Mutations in a nanobody modelled against a pentapeptide repeat protein

The target, a pentapeptide repeat-containing protein from an Actinomycetes bacterium, or possibly one domain of it, has the sequence: MDSSIDLNGGQLASRDFSGADLSNADLSSSNLWRANLCEVDLSGANLCRAFLCEVDLTGANLSNADLSGADLWSANLTGANLSGATLTGANMSGSNLEGAILPHNFGKIDSWSAGAWPTTLWPEGYGPVS

The starting nanobody (VHH) has the sequence: QVKLEESGGGLVQAGRSLRLSCAASEHLSSNHPVGWFRQAPGKERESVAVIYLRFDITSYADSVKGRFTISRDNAKKTLYLQMNSLKPEDTAVYYCAAQGSSYNEGASWGQGTQVTVSS

Computed backbone of the complex, before any changes:
Amino acid sequence: MDSSIDLNGGQLASRDFSGADLSNADLSSSNLWRANLCEVDLSGANLCRAFLCEVDLTGANLSNADLSGADLWSANLTGANLSGATLTGANMSGSNLEGAILPHNFGKIDSWSAGAWPTTLWPEGYGPVS
Amino acid sequence: QVKLEESGGGLVQAGRSLRLSCAASEHLSSNHPVGWFRQAPGKERESVAVIYLRFDITSYADSVKGRFTISRDNAKKTLYLQMNSLKPEDTAVYYCAAQGSSYNEGASWGQGTQVTVSS
């Protein structure tokens, strides 16, 4: 199913999208600073280069989403489903990933380092080794 | 890694002002956020003020809103924190930090500058 919702470059800061169906939406390059995306369906969405700093993505479905180059600084991703998501170049520093489902090849996002700031909260079995 | 050096701290009476500076070894025109943090004795380090450069968004801790102003001078590669109406609870070591230059590197921190506010 192709959602034609086009919010490319949208000014969506602090908006409340909790529980919304944004599957397959184009949110590339959008400003979602501090938006409420709790429990949102973003499966298959295009979030390339989206500004997601301080966003609430608790429990969101991000399966198969394109988050390439997205800025998720200090985002809350607790319990989010990122299976199949593309995270190349994404900034995950300071995000909360506790309970999240990560893509299979999630291994090179360097928010893992012991010195990462703010501290990223990783799901069990992930994160930096010392 | 960018190198950061804080200055401008000191002992000051409550109600007075200080201006902190953070000199960077390279330009601060990163797409990553930059900011000021502080750590009081026996407490965890906390965010004070952050600039998100992409959309020119500033974010302040509630305890400093209206009193502190973050700014930068790109020509001087310098980040500033203007701290007005200082209170004893503002006493802390203040750090500037830049997000890492790649998603695989940690943040760069300065060594910190002490601010002590007496009643």

The site lies in the target's loops and is rich in exposed aromatic residues. At the outset, the nanobody's CDR2 covers target Trp33 and Phe51, with Tyr52 also reaching Cys53, Glu54 and Trp73. CDR1 and CDR3 meet the target around Trp73 and Asn91, while framework Phe37 and Trp109 rest on target Trp117. Numbering runs sequentially along each chain and follows no antibody scheme.

All structures and binding outcomes here are predicted by computation, and none has been measured. Each mutant is made from and compared with the template, the best design up to that point.

1. With Q99F in CDR3, predicted affinity increases. Gln99 hydrogen bonds to target Asn91 and Ser93, whereas the phenylalanine lies against target Trp73. The pose shifts, bringing nanobody Tyr103 against target Ala90 and Asn91. Burying a ring beside an exposed tryptophan plausibly outweighs polar bonds that compete with water. This mutant becomes the template.

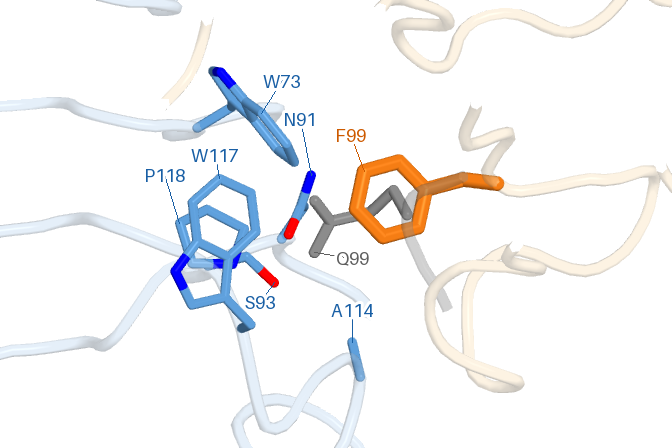
Q99F near target Trp73, Asn91 and Ser93, with the old side chain in gray, the new one in orange and target residues in blue. Each close-up shows one of several predicted models, with close polar atoms joined by dashes; the text follows the consensus of the predictions, so the two can differ.

2. F55V, in CDR2, gives a poorer predicted binder. Phe55 spans target Asn31 and Phe51, but valine reaches only Phe51, and a hydrogen bond from nanobody Tyr52 to target Trp73 also disappears. The smaller side chain seems to leave this patch partly uncovered. The template keeps Phe55.

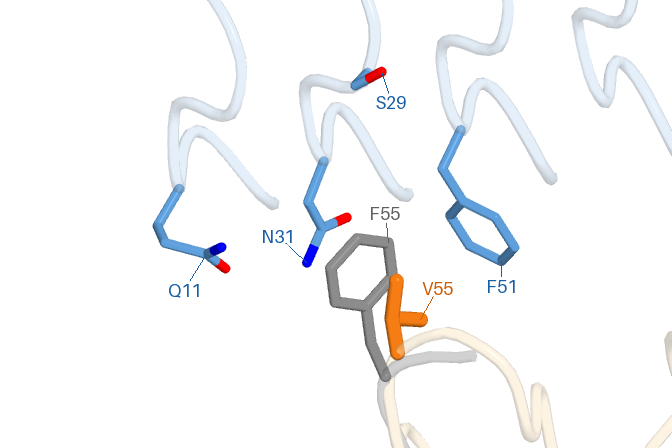
F55V beside target Asn31 and Phe51.

3. The CDR3 mutant A107Y ranks far lower and is dropped. Ala107 makes no lasting contact with the target, and the mutant cannot be placed with confidence, so the contacts offer no explanation. The bulky ring may crowd the loop or the interface.

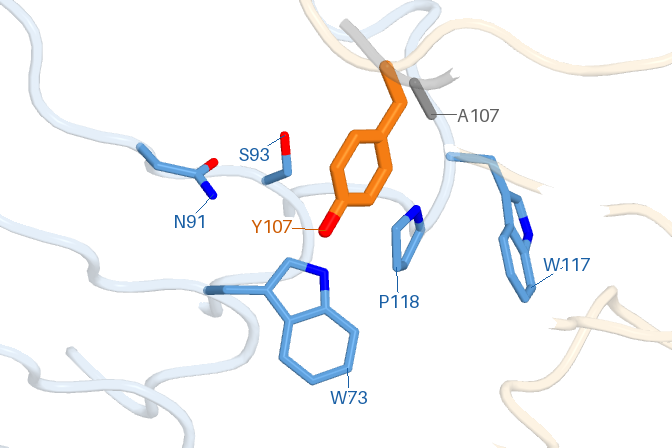
A107Y with target Trp73, Asn91 and Trp117.

4. When F99Q, N104S and G106L are combined in CDR3, computed binding goes down. The restored glutamine loses target Trp73 and finds no stable partner, position 104 stays out of contact, and Leu106 only grazes target Trp112. In the shifted pose, nanobody His32 gains a hydrogen bond to target Asn91, but Tyr103 leaves Ala90 and Asn91, and Tyr52 loses its bond to Trp73. Removing Phe99 is a likely cause, though the mutations are not separated. None is kept.

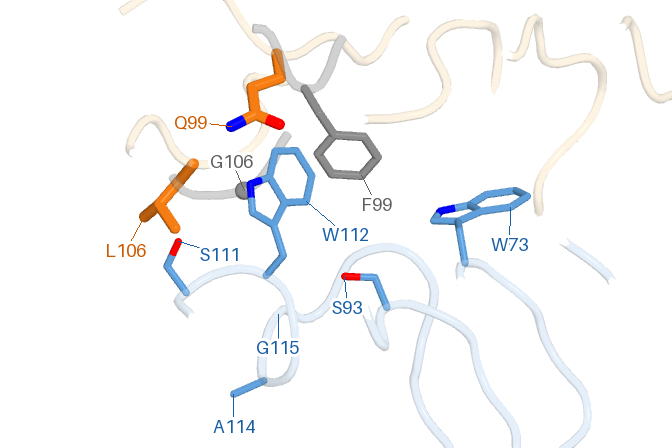
F99Q and G106L near target Trp73 and Trp112.

5. L53P in CDR2, together with F99Q and G106P in CDR3, makes the nanobody less likely to bind, by the model. Gln99 trades the ring contact with target Trp73 for a hydrogen bond to Ser93, and nanobody Tyr95 comes to rest on target Trp117. Positions 53 and 106 have no persistent contacts before or after. The result again fits a preference for Phe99, although the prolines could also strain their loops. The template stands.

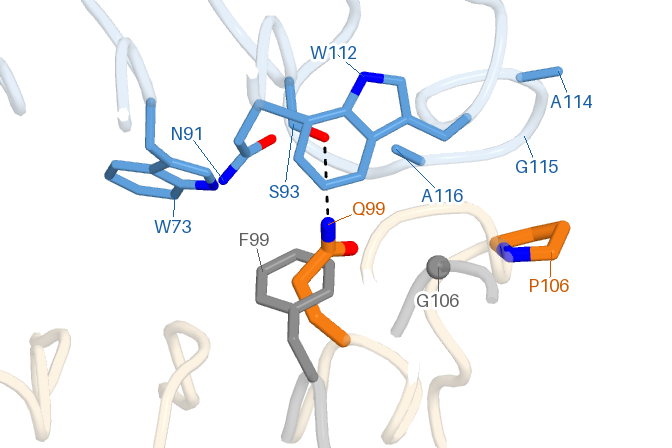
F99Q and G106P near target Trp73, Ser93 and Trp112.

6. For F55I in CDR2, predicted affinity decreases sharply, and the template is retained. No reliable pose emerges once the ring covering target Asn31 and Phe51 is removed. Isoleucine is hydrophobic, but like valine it is branched and lacks a flat face, which suggests that shape matters here. Why it fares worse than valine is unclear.

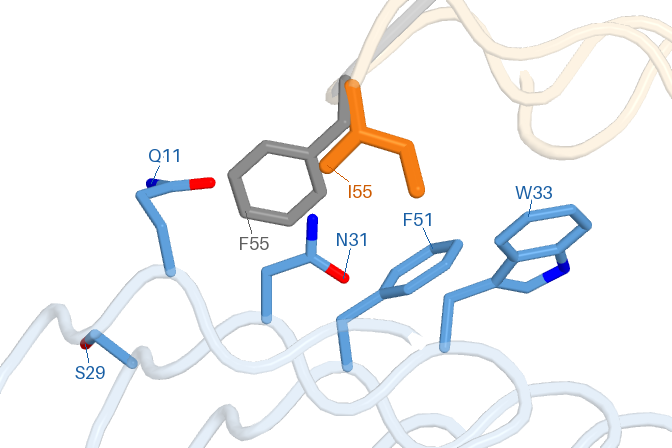
F55I beside target Asn31, Trp33 and Phe51.

7. P33I in CDR1, I57Y in CDR2 and E105F in CDR3 together yield a better predicted binder. Ile33 sits on target Trp73 as proline does, and neither residue at 105 holds a contact at this stage. Where Ile57 touches only target Trp33, Tyr57 also covers Asn31 and Phe51 and hydrogen bonds to Asn31. Elsewhere, the Tyr52 bond to target Trp73 and the Tyr103 contact with target Ala90 are lost, as is a potentially repulsive approach of nanobody Lys65 to target Arg34. Tyr57 is the most visible gain, but this mutant cannot apportion credit. All three mutations enter the template.

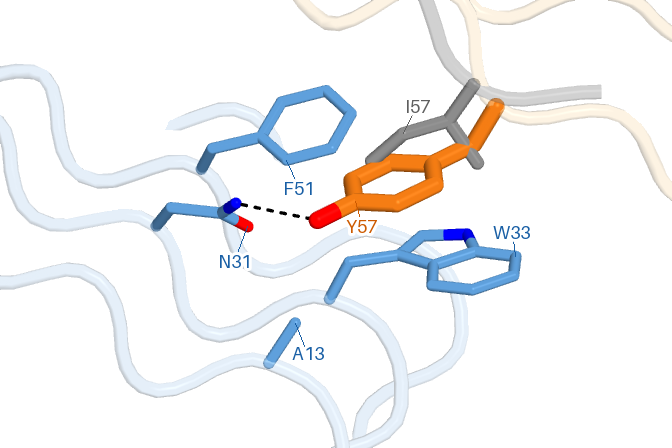
I57Y with target Asn31, Trp33 and Phe51.

8. F55Y in CDR2 leaves computed binding essentially unchanged. Tyrosine covers target Asn31 and Phe51 just as phenylalanine does, and its hydroxyl adds no hydrogen bond. The shared aromatic ring appears to be what this position needs. Phe55 stays.

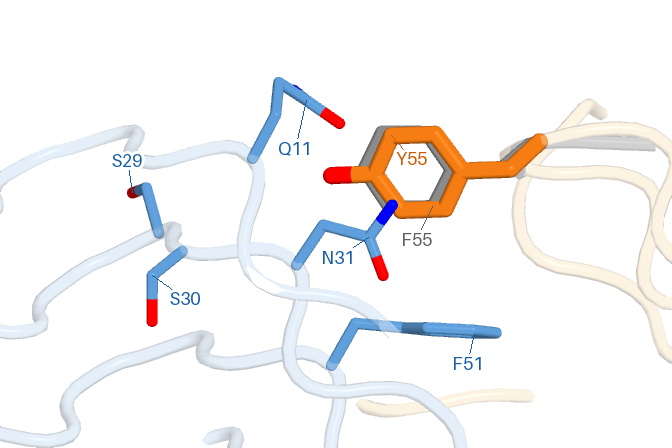
F55Y beside target Asn31 and Phe51.

9. The mutant carrying Y52W and F55L in CDR2 and S102D in CDR3 ranks much lower and is set aside. It has no dependable pose. In the template, Tyr52 nestles among target Trp33, Phe51, Cys53 and Trp73 and hydrogen bonds to Glu54, Phe55 covers the adjoining patch, and Ser102 merely brushes target Gly89 and Ser113. An oversized residue at 52, the missing ring at 55 or the new charge could each be responsible.

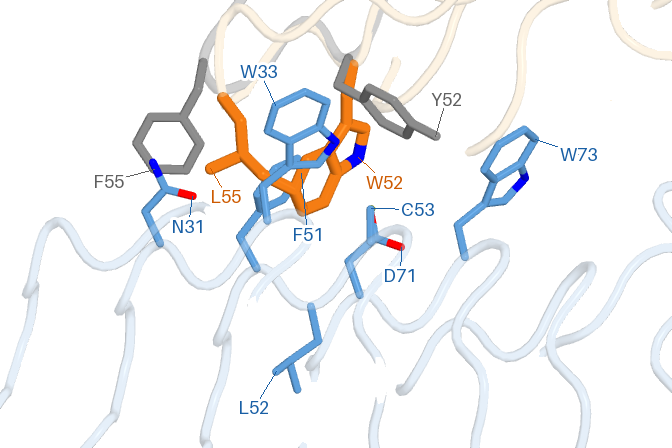
Y52W and F55L, superimposed on the template's pose, with target Trp33, Phe51 and Trp73.

10. With V50Y in CDR2, computed binding goes down. Val50 has no regular partner, whereas the tyrosine hydrogen bonds to target Glu54. Nanobody Tyr103 gains contact with target Gly69, but framework Arg45 comes away from target Trp117. The new bond may not repay the cost of fitting a large ring here, and Val50 is retained.

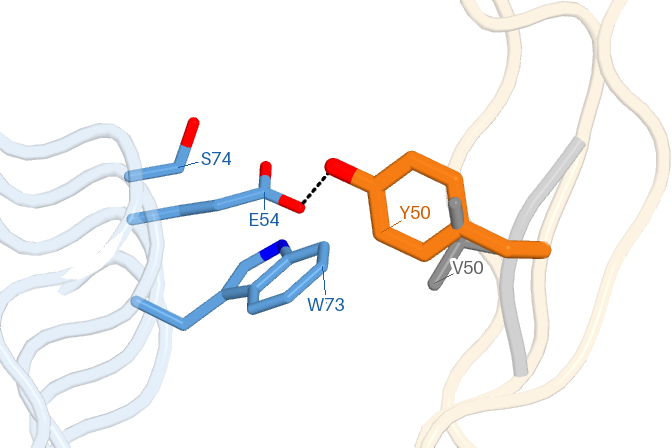
V50Y near target Glu54 and Trp73.

11. Combining Y52G and F55V in CDR2 with F99Y in CDR3 produces a much poorer predicted binder, which is discarded. The model settles on no convincing pose. Two rings are stripped from around target Phe51, and a hydroxyl is added to Phe99, which in this template lies against target Trp73, Trp117 and Pro118. The lost CDR2 packing is a probable cause, and Tyr99 cannot be judged separately.

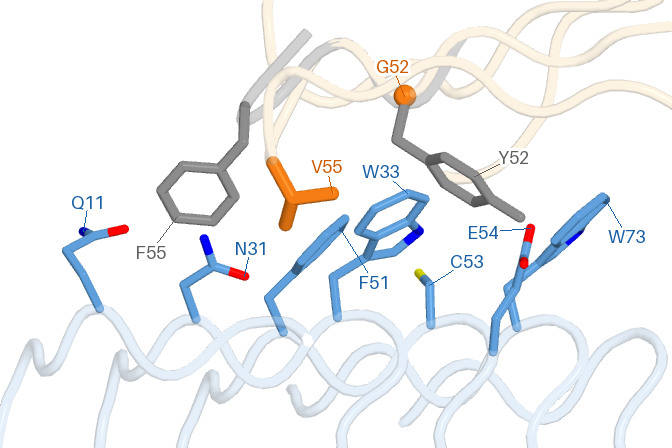
Y52G and F55V, overlaid on the template's pose, with target Trp33, Phe51 and Glu54.

12. Y52I, alone in CDR2, is far less likely to bind, by the model. No trustworthy pose is found, and Tyr52 remains in the template. Isoleucine offers neither the ring that fits among target Trp33, Phe51 and Trp73 nor the hydroxyl that can bond to Glu54. This single mutation shows that the position matters, without distinguishing those roles.

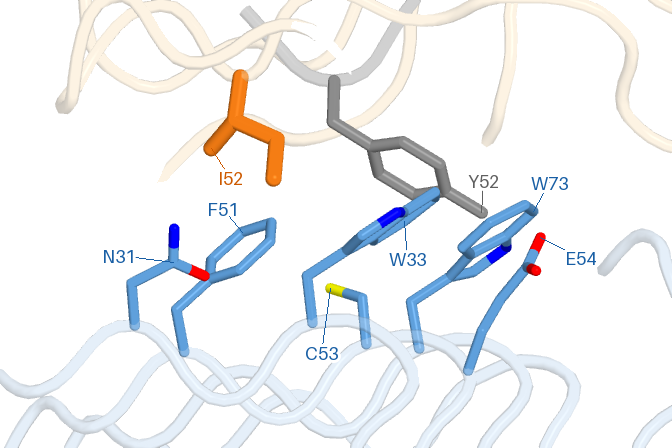
Y52I among target Trp33, Phe51, Glu54 and Trp73.

13. Predicted affinity decreases with Y57F in CDR2. Phenylalanine preserves the packing against target Asn31, Trp33 and Phe51 and even reaches Ala13, but it cannot hydrogen bond to Asn31. Since the side chains differ only by a hydroxyl, that bond probably contributes. The template keeps Tyr57.

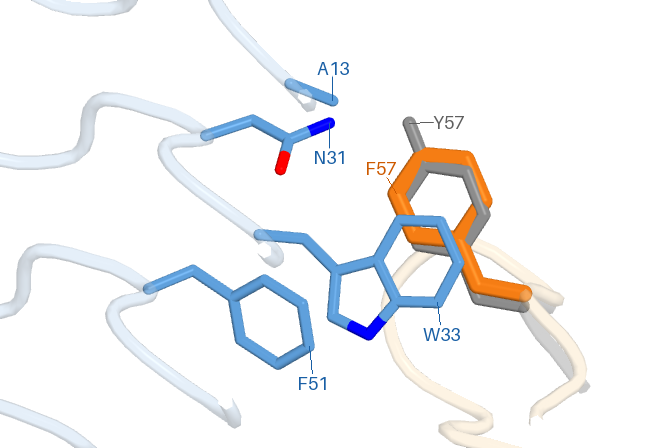
Y57F with target Ala13, Asn31, Trp33 and Phe51.

14. With Y52T and R54W in CDR2 and Y103L in CDR3, computed binding drops steeply, and none is carried forward. The complex cannot be modelled confidently. Besides Tyr52, the mutant gives up Arg54, which bonds to the backbone of target Arg49 and leans on Phe51, and Tyr103, which rests on target Gly89. Losing Tyr52 might suffice, so little follows about the other positions.

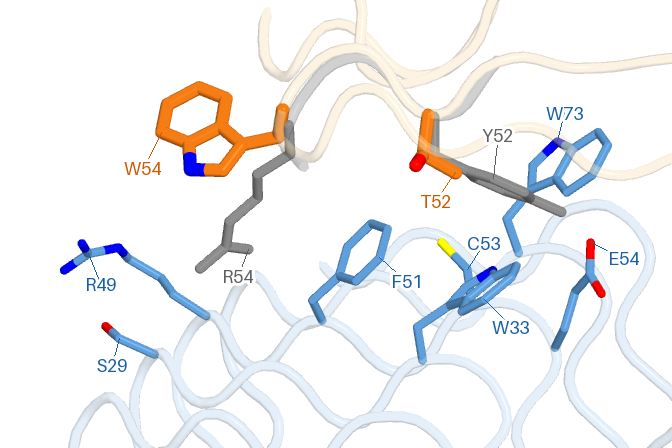
Y52T and R54W, placed on the template's pose, with target Arg49, Phe51 and Glu54.

15. The CDR3 mutant N104D ranks higher. Neither asparagine nor aspartate keeps a contact with the target here, but the neighbouring residues engage. Ser101 hydrogen bonds to target Asp71, Ser102 bonds to the backbone of target Gly69, and Tyr103 settles against that glycine. The effect therefore seems indirect, perhaps through a loop conformation that suits this surface. Asp104 joins the template.

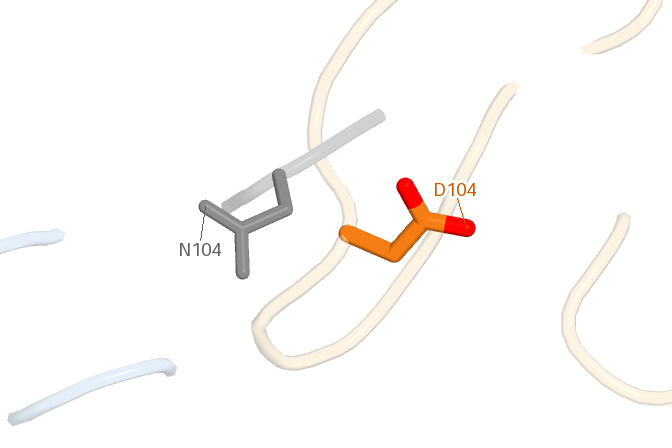
N104D, with no target residue near enough to be drawn.

16. Y57W in CDR2 is a far poorer predicted binder and is not adopted. The model finds no secure pose for it. Tryptophan is aromatic, but it may be too large for the space beside target Trp33 and Phe51, and it lacks the hydroxyl that bonds to Asn31. Of the residues tried, tyrosine appears to match both the shape and the polarity of this spot best.

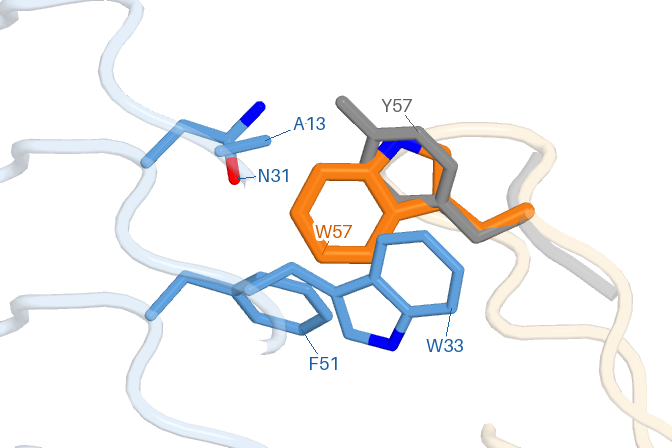
Y57W, superimposed on the template's pose, with target Asn31, Trp33 and Phe51.

17. On reverting a CDR3 residue with F105E, predicted affinity decreases greatly. In the present template, Phe105 lies against target Gly89, Ala90, Trp112 and Ser113, none of which glutamate holds. Nanobody Ser101 and Ser102 also lose their bonds to target Asp71 and Gly69. The ring probably anchors the loop on an uncharged patch that suits a carboxylate poorly, even though it made no stable contact when first introduced. Phe105 is kept.

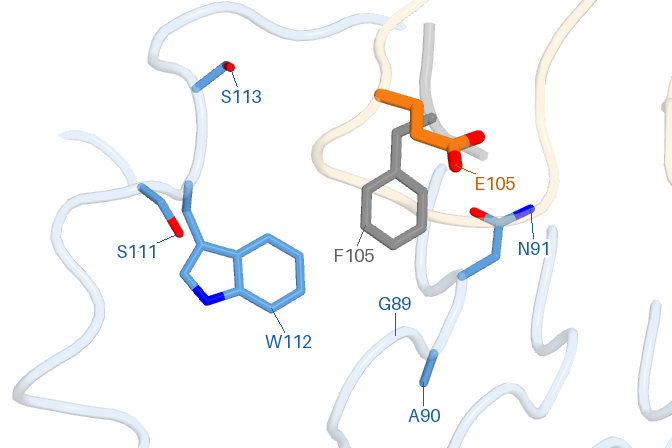
F105E near target Gly89, Ala90, Trp112 and Ser113.

The best design overall is mutant 15, which carries P33I, I57Y, Q99F, N104D and E105F. It ranks far higher than the starting nanobody, and its interface is predicted with confidence. Its sequence is: QVKLEESGGGLVQAGRSLRLSCAASEHLSSNHIVGWFRQAPGKERESVAVIYLRFDYTSYADSVKGRFTISRDNAKKTLYLQMNSLKPEDTAVYYCAAFGSSYDFGASWGQGTQVTVSS

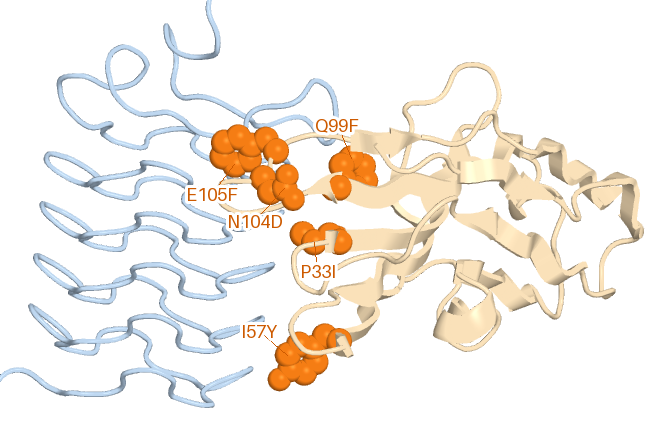
The final complex, with the target in pale blue, the nanobody in pale orange and side chains that differ from the start as orange spheres.

For this target, the predictions favor aromatic side chains fitted to its exposed rings, with polar groups placed where a partner is available. In CDR2, they favor Tyr52 among target Trp33, Phe51 and Trp73 with a bond to Glu54, phenylalanine or tyrosine at 55, and Tyr57 bonding to target Asn31. Nanobody Arg54 and Ser59 add hydrogen bonds, although neither is tested alone.

In CDR3, the model prefers Phe99 against target Trp73 and Trp117, Phe105 against the Trp112 patch, and aspartate at 104, apparently for its effect on the loop. Ser101, Ser102 and Tyr103 then hydrogen bond to target Asp71, Asn91 and the backbone around Gly69 and Gly89. Nanobody Ile33 on Trp73, and framework Phe37, Arg45 and Trp109 on Trp117, complete the modelled interface.

The predictions argue against replacing Tyr52, branched aliphatic residues at 55, phenylalanine or tryptophan at 57, glutamine at 99, glutamate at 105, and tyrosine at 50 or 107. Extra bulk or an extra hydrogen bond does not by itself raise predicted affinity, and appears to help only where the side chain fits the surface.